Target, a GTPase from Herminiimonas sp. (possibly one domain of the protein): MTACTLVAGGSGTQRQAAIAARIDPQVGTAVILEGLHDAGSPLASAIATPLLQVTTIAVGCPCCGDGLVMRVTLDRVLRRQPATLYVSLADATHVPHFQQYLRAPPYAALVSLCPVVDCDA

Starting binder, a 113-residue nanobody (VHH): EVQLVESGGGVVQPGGSLRLSCVASRIPVSKSGFAWYRQTPGNQRDWLATIARSGIIVYADSVKGRFTVSRDNAKNTVYLQMNSLRPEDTALYYCRDLINDYWGQGTLVTVSS

Residues are numbered sequentially along each chain, not by an antibody scheme. The site comprised a helical stretch of the target from Thr13 to Arg22, the following loop through Pro25, and a second patch around Pro42 and Ala46. Initially, the binder's framework residue Trp47 and CDR2 residues Thr50, Ala52 and Val58 lay along that helix. Its Arg53 hydrogen-bonded to the backbone of target Arg22, its Ile56 met the second patch, and its CDR3 residues Leu98 and Ile99 covered the helix end.

All structures and outcomes here were predicted computationally, and none was tested experimentally. Each mutant was made from, and compared with, the best design up to that point, called the reference.

## Mutant 1: positions 54 and 99

With Ser54→Ile in CDR2 and Ile99→Val in CDR3, the binder was predicted to bind far more tightly. Ser54 had only grazed target Ile47, whereas isoleucine packed against Ile23 and Pro25, a nonpolar surface suited to a hydrocarbon side chain. Binder Arg53 gained contacts with the same loop, while Val99 made only faint contact at the helix end. The new packing is a plausible cause, although the substitutions were not separated. Both entered the reference.

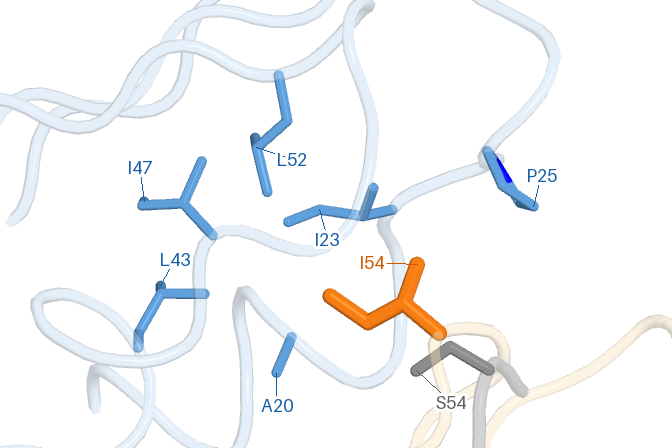
Ser54→Ile near target Ile23, Pro25 and Ile47, with the old side chain gray, the new one orange and target residues blue. Dashes in these pictures mark polar contacts in a single prediction; the description keeps to bonds found in a majority of the models.

## Mutant 2: position 54

Ile54→Met left computed binding essentially unchanged. Methionine covered target Ile23 and Pro25 as isoleucine had, although binder Arg53 lost its hydrogen bond to the Ile23 backbone. This patch apparently accepted more than one hydrophobic shape. Ile54 was retained.

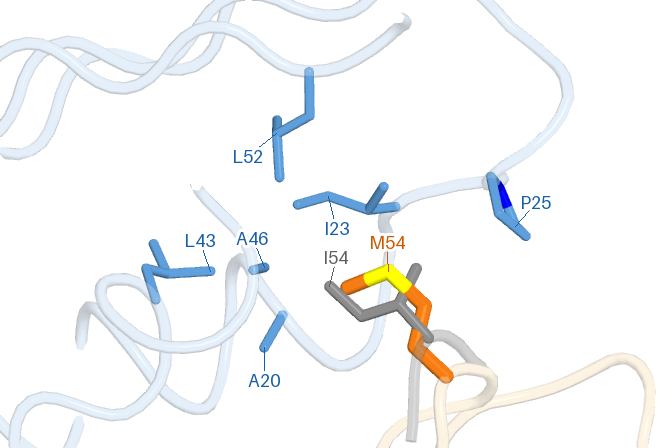
Ile54→Met beside target Ala20, Ile23 and Pro25.

## Mutant 3: positions 53 and 59

The CDR2 pair Arg53→Gly and Tyr59→Phe was inferior by the score and was dropped. Arg53 had hydrogen-bonded to the backbone of target Arg22 and Ile23 and rested against Asp24 and Pro25; glycine kept no steady contact. Phe59, like tyrosine, merely brushed target Thr13, so removal of the arginine was the likelier cause.

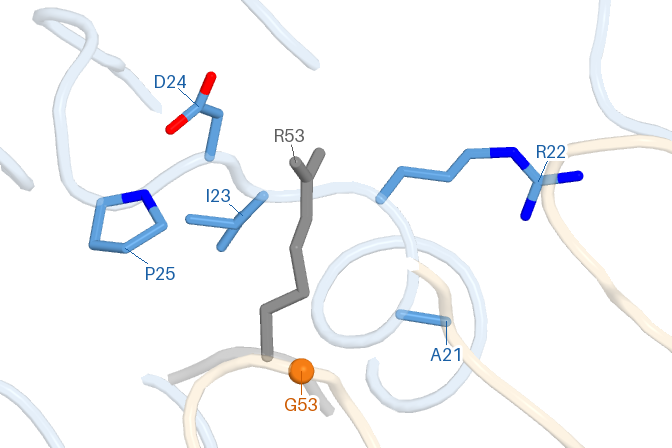
Arg53→Gly with the target segment from Ala21 to Pro25.

## Mutant 4: position 33

Gly33→Val, in CDR1, was expected to reduce affinity greatly. Valine packed on target Ala21, which glycine had scarcely reached, but binder Trp47, Thr50 and Arg53 lost packing against target Gln14, Ala17 and Asp24, respectively. The added bulk probably kept the helix from seating closely, so one new contact came at the expense of others. Gly33 was kept.

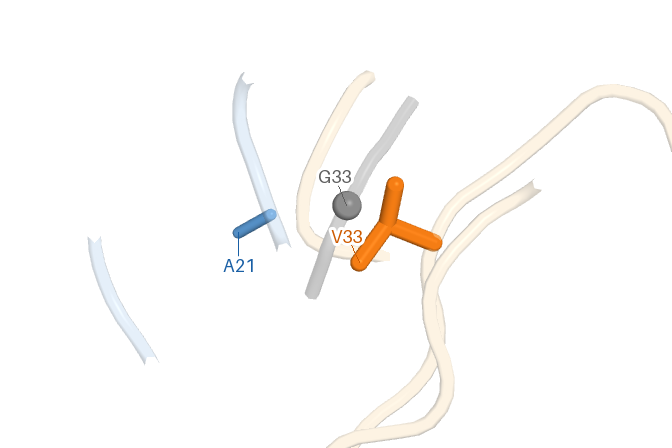
Gly33→Val next to target Ala21.

## Mutant 5: position 32

After Ser32→Arg in CDR1, computed binding fell sharply. Serine had made only marginal contact with target Ala21, and the mutant could not be placed on the target with confidence. The contacts did not explain so large an effect, though a long cationic side chain may have disturbed CDR1. The reference stood.

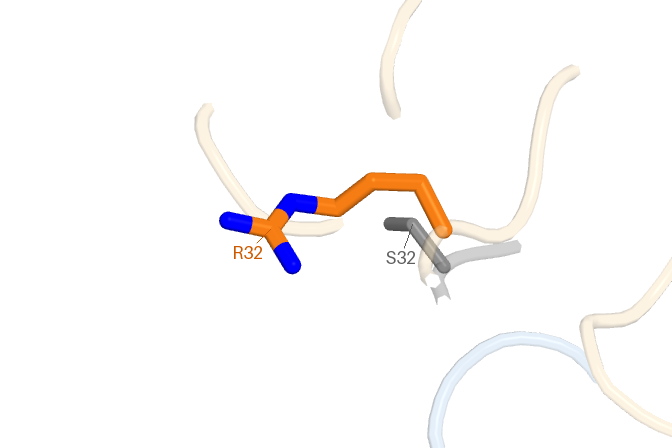
Ser32→Arg, with no target residue near enough to be drawn.

## Mutant 6: position 58

The CDR2 substitution Val58→Leu was predicted to bind better. Leucine preserved valine's packing on target Ala17 and Pro42 and also reached Gln16, while binder Ile54 gained contact with target Ala20. The extra carbon probably filled the space between the helix and the second patch more completely. This mutant became the reference.

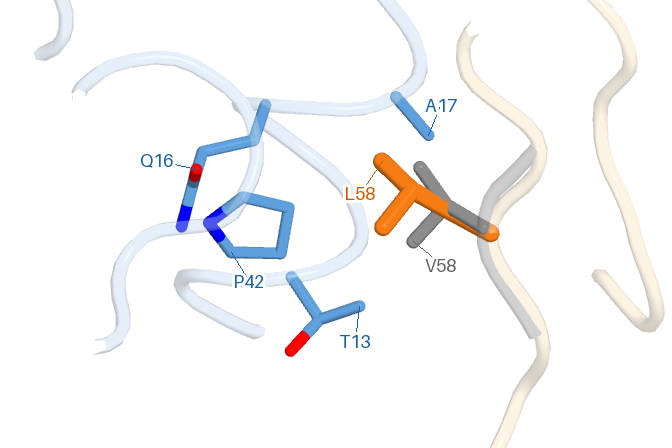
Val58→Leu among target Thr13, Gln16, Ala17 and Pro42.

## Mutant 7: positions 52 and 53

Combining Ala52→Lys with Arg53→Gly gave a design far inferior by the score, and it was discarded. No reliable binding mode emerged. In the reference, Ala52 sat against target Ala20, and Arg53 both hydrogen-bonded to the Ile23 backbone and formed a salt bridge with Asp24. Because mutant 3 had kept a pose without Arg53, lysine probably added damage by crowding an alanine-to-alanine contact.

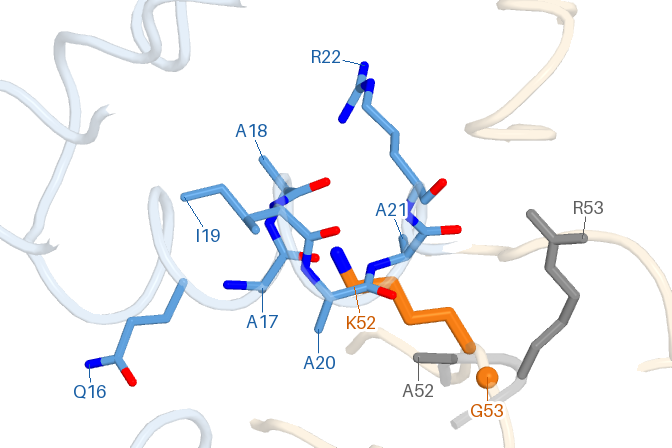
Ala52→Lys and Arg53→Gly laid onto the earlier design's pose, with target Gln16 to Arg22.

## Mutant 8: positions 53 and 54

The mutant carrying Arg53→Asn and Ile54→Leu was predicted to bind far more weakly. Asparagine kept the hydrogen bond to target Ile23 but, being short and neutral, lost the Asp24 salt bridge and the loop packing. Leu54 held target Pro25 while exchanging Ala20 and Ile23 for Thr49, and contacts along the helix shifted. Either substitution could have been responsible, and neither was kept.

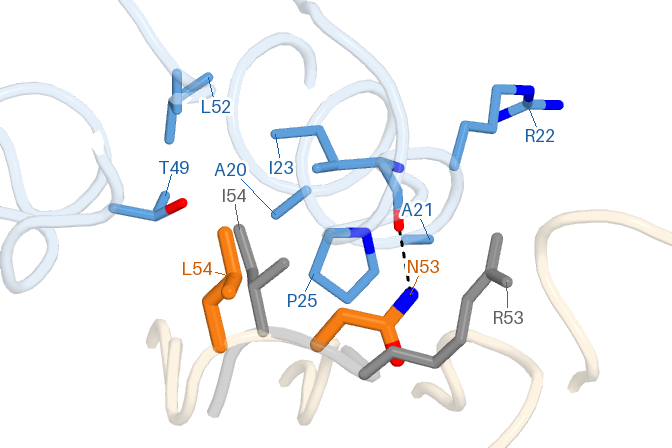
Arg53→Asn and Ile54→Leu near target Ala20, Ile23, Pro25 and Thr49.

## Mutant 9: positions 33 and 50

Computed binding went down with Gly33→Ala and Thr50→Val. Both new side chains packed on target Ala21, and Val50 preserved threonine's contact with Ala17, but binder Ile54 lost target Ala20. As in mutant 4, bulk at position 33 may have displaced the helix, although removal of the Thr50 hydroxyl could also have mattered. The reference was unchanged.

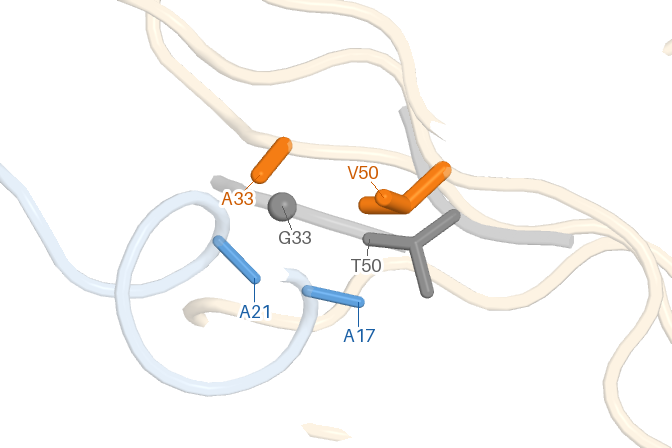
Gly33→Ala and Thr50→Val facing target Ala17 and Ala21.

## Mutant 10: positions 32, 54 and 59

Together, Ser32→Val, Ile54→Lys and Tyr59→Gly were expected to reduce affinity severely. The complex had no dependable pose. Lysine introduced charge where Ile54 had covered nonpolar target Ala20, Ile23 and Pro25. Ser32 and Tyr59 had hardly touched the target, but replacing them might have altered the binder's own conformation. The causes could not be separated, and none of the substitutions was retained.

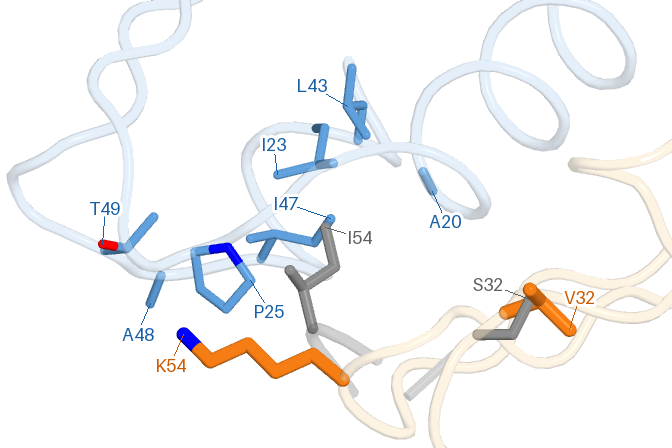
Ser32→Val and Ile54→Lys, shown with target Ala20, Ile23, Pro25 and Leu43.

## Mutant 11: positions 59 and 99

With Tyr59→His and Val99→Glu, the design was predicted to bind much worse and was set aside. His59 stayed at the fringe of target Thr13. Glu99 lost valine's light contact with target Ala21 and Arg22 and formed no salt bridge. Binder Ile54 and Ile56 also lost target Ala20 and Leu43, respectively. These modest changes only partly accounted for the size of the decline.

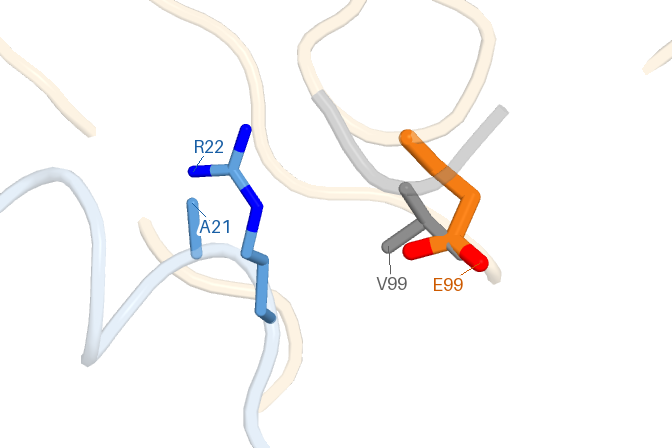
Val99→Glu near target Ala21 and Arg22.

## Mutant 12: positions 28, 98 and 101

Pro28→Asp in CDR1, with Leu98→Glu and Asp101→Glu in CDR3, was expected to enhance affinity. Glu98 preserved leucine's packing on target Ala21 and added a backbone hydrogen bond and a salt bridge with Arg22. Glu101, one methylene longer than aspartate, also paired with Arg22, where the aspartate had made no steady contact. The two carboxylates may have offset repulsion between target Arg22 and nearby binder Arg96. Position 28 remained outside the interface. No substitution was tested alone, and all three were carried into the reference.

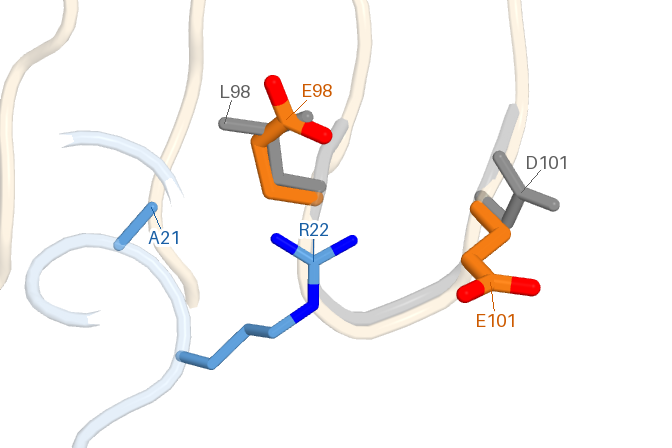
Leu98→Glu and Asp101→Glu beside target Ala21 and Arg22.

## Mutant 13: positions 33 and 52

Gly33→Arg plus Ala52→Thr proved far inferior by the score. The mutant's position on the target was uncertain. In the current reference, Gly33 formed a backbone-to-backbone hydrogen bond with target Ala21, and Ala52 lay against Ala20. Such close approaches probably left little room for larger side chains, so both small residues stayed.

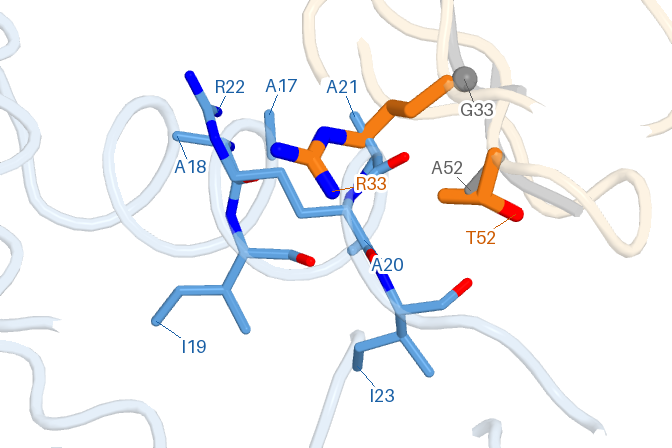
Gly33→Arg and Ala52→Thr laid onto the earlier design's pose, with target Ala17 to Ile23.

## Mutant 14: position 59

Tyr59→Lys made no appreciable difference to predicted affinity. Both residues only skimmed target Thr13, and the sole loss was packing between binder Ile54 and target Ala20. This tolerance suggested that the partner substitutions mattered more in mutants 3, 10 and 11, without proving every replacement at position 59 harmless. Tyr59 was kept.

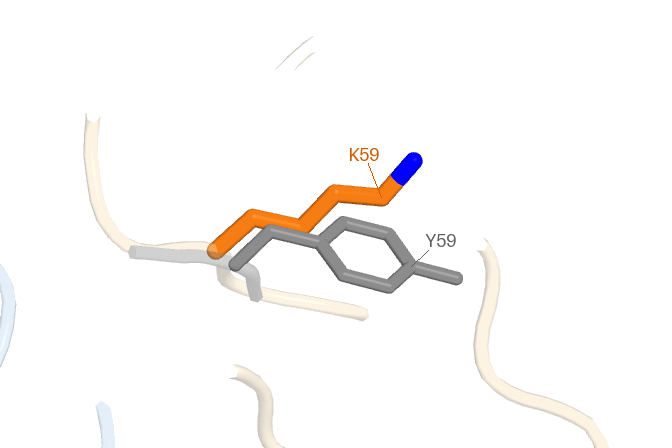
Tyr59→Lys, with no target residue within drawing range.

## Mutant 15: positions 33 and 98

Computed binding dropped steeply for Gly33→Tyr with Glu98→Gln, and the pair was not adopted. No trustworthy arrangement of the complex was found. Tyrosine put an aromatic ring where glycine had approached the backbone of target Ala21, and neutral glutamine could not reproduce the salt bridge with Arg22. Crowding would be consistent with every other substitution at position 33.

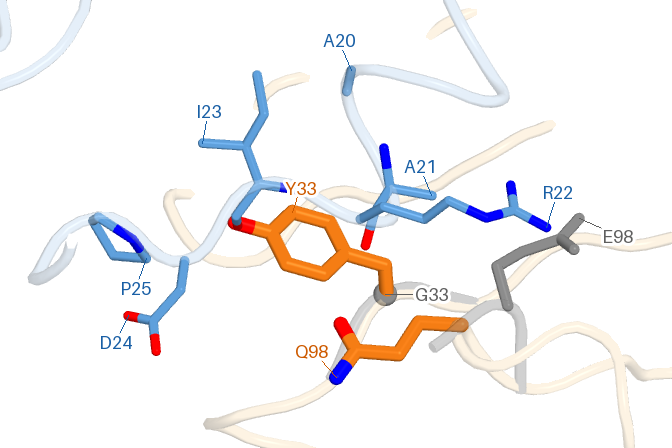
Gly33→Tyr and Glu98→Gln laid onto the earlier design's pose, with target Ala20 to Pro25.

## Mutant 16: positions 50, 52 and 98

The combination of Thr50→Lys, Ala52→Leu and Glu98→Gln was predicted to bind far worse. It too lacked a credible pose. Thr50 and Ala52 had fitted against target Ala17, Ala20 and Ala21, a face likely to suit neither extra bulk nor a buried charge. The Glu98 charge facing target Arg22 was removed as well. The reference remained in place.

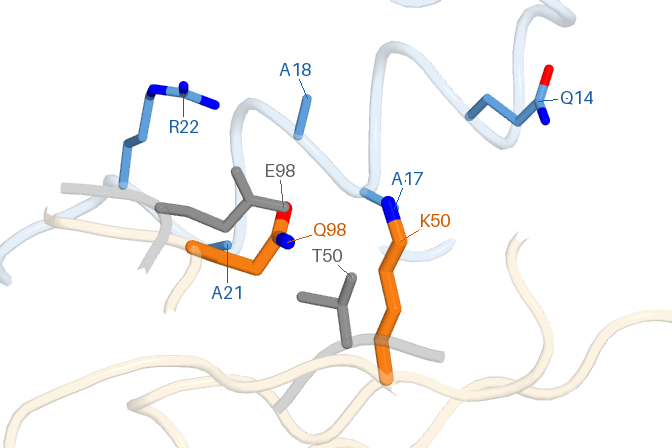
Thr50→Lys and Glu98→Gln near target Ala17, Ala21 and Arg22.

## Mutant 17: positions 32, 54 and 98

Ser32→Asp, Ile54→Thr and Glu98→Ala yielded a design predicted to bind more weakly. The smaller, more polar Thr54 retained target Pro25 but lost Ala20 and Ile23. Ala98 still packed on target Ala21 but made neither polar interaction with Arg22. Asp32, like serine, was peripheral. The losses at positions 54 and 98 probably both contributed, and the mutant was not carried forward.

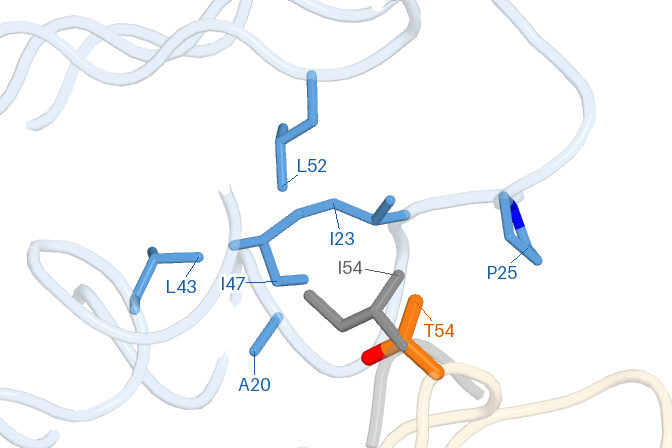
Ile54→Thr beside target Ala20, Ile23 and Pro25.

## Mutant 18: positions 50 and 56

Thr50→Phe with Ile56→Pro was expected to reduce affinity substantially. Phe50 added target Ala20 to its contacts, and Pro56 exchanged Leu43 for Pro42, Ala46 and Ile47. However, binder Gly33 lost its hydrogen bond to target Ala21, Ala52 lost Ala20, and Arg53 lost packing on Asp24. The ring may have propped the surfaces apart, or proline may have reshaped CDR2. Neither was kept.

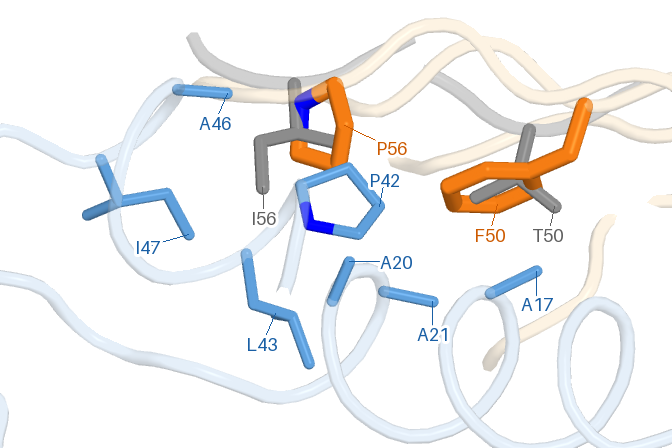
Thr50→Phe and Ile56→Pro with target Ala17, Ala20, Ala21, Pro42 and Ala46.

## Final design and requirements of the site

The best design overall was mutant 12: EVQLVESGGGVVQPGGSLRLSCVASRIDVSKSGFAWYRQTPGNQRDWLATIARIGIILYADSVKGRFTVSRDNAKNTVYLQMNSLRPEDTALYYCRDEVNEYWGQGTLVTVSS

It carried Pro28→Asp, Ser54→Ile, Val58→Leu, Leu98→Glu, Ile99→Val and Asp101→Glu. It was far superior to the starting binder by the score, and its interface was predicted with confidence.

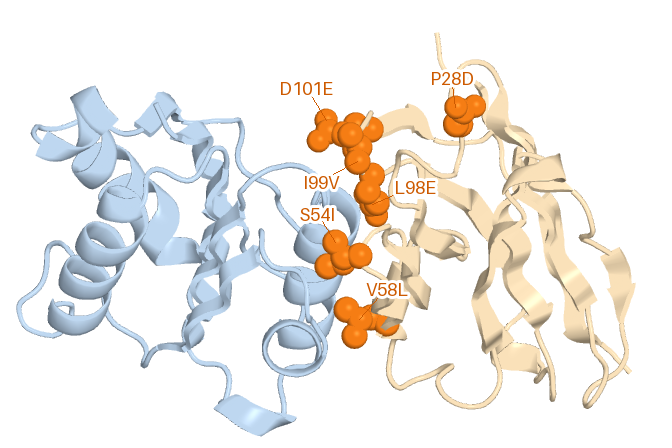
The final complex, with the target pale blue, the binder pale orange and side chains differing from the start as orange spheres.

The predictions favored small binder residues against the target's Ala17, Ala20 and Ala21 face: glycine at 33, threonine at 50 and alanine at 52. Around this close fit, they favored hydrophobic side chains, namely isoleucine or methionine at 54 over target Ile23 and Pro25, and leucine at 58 between Gln16, Ala17 and Pro42. Binder Trp47 and Ile56 supplied further packing, although neither was tested alone. At the helix end and loop, the preferred designs had complementary charges, with binder Arg53 pairing with target Asp24, and binder Glu98 and Glu101 with target Arg22.

The predictions disfavored enlarging position 33 or placing arginine at 32. In combined substitutions, they also disfavored larger residues at 50 or 52, removal of Arg53 or Glu98, polar residues at 54, proline at 56 and glutamate at 99. Added contacts generally did not pay off when they came at the cost of the close fit along the helix.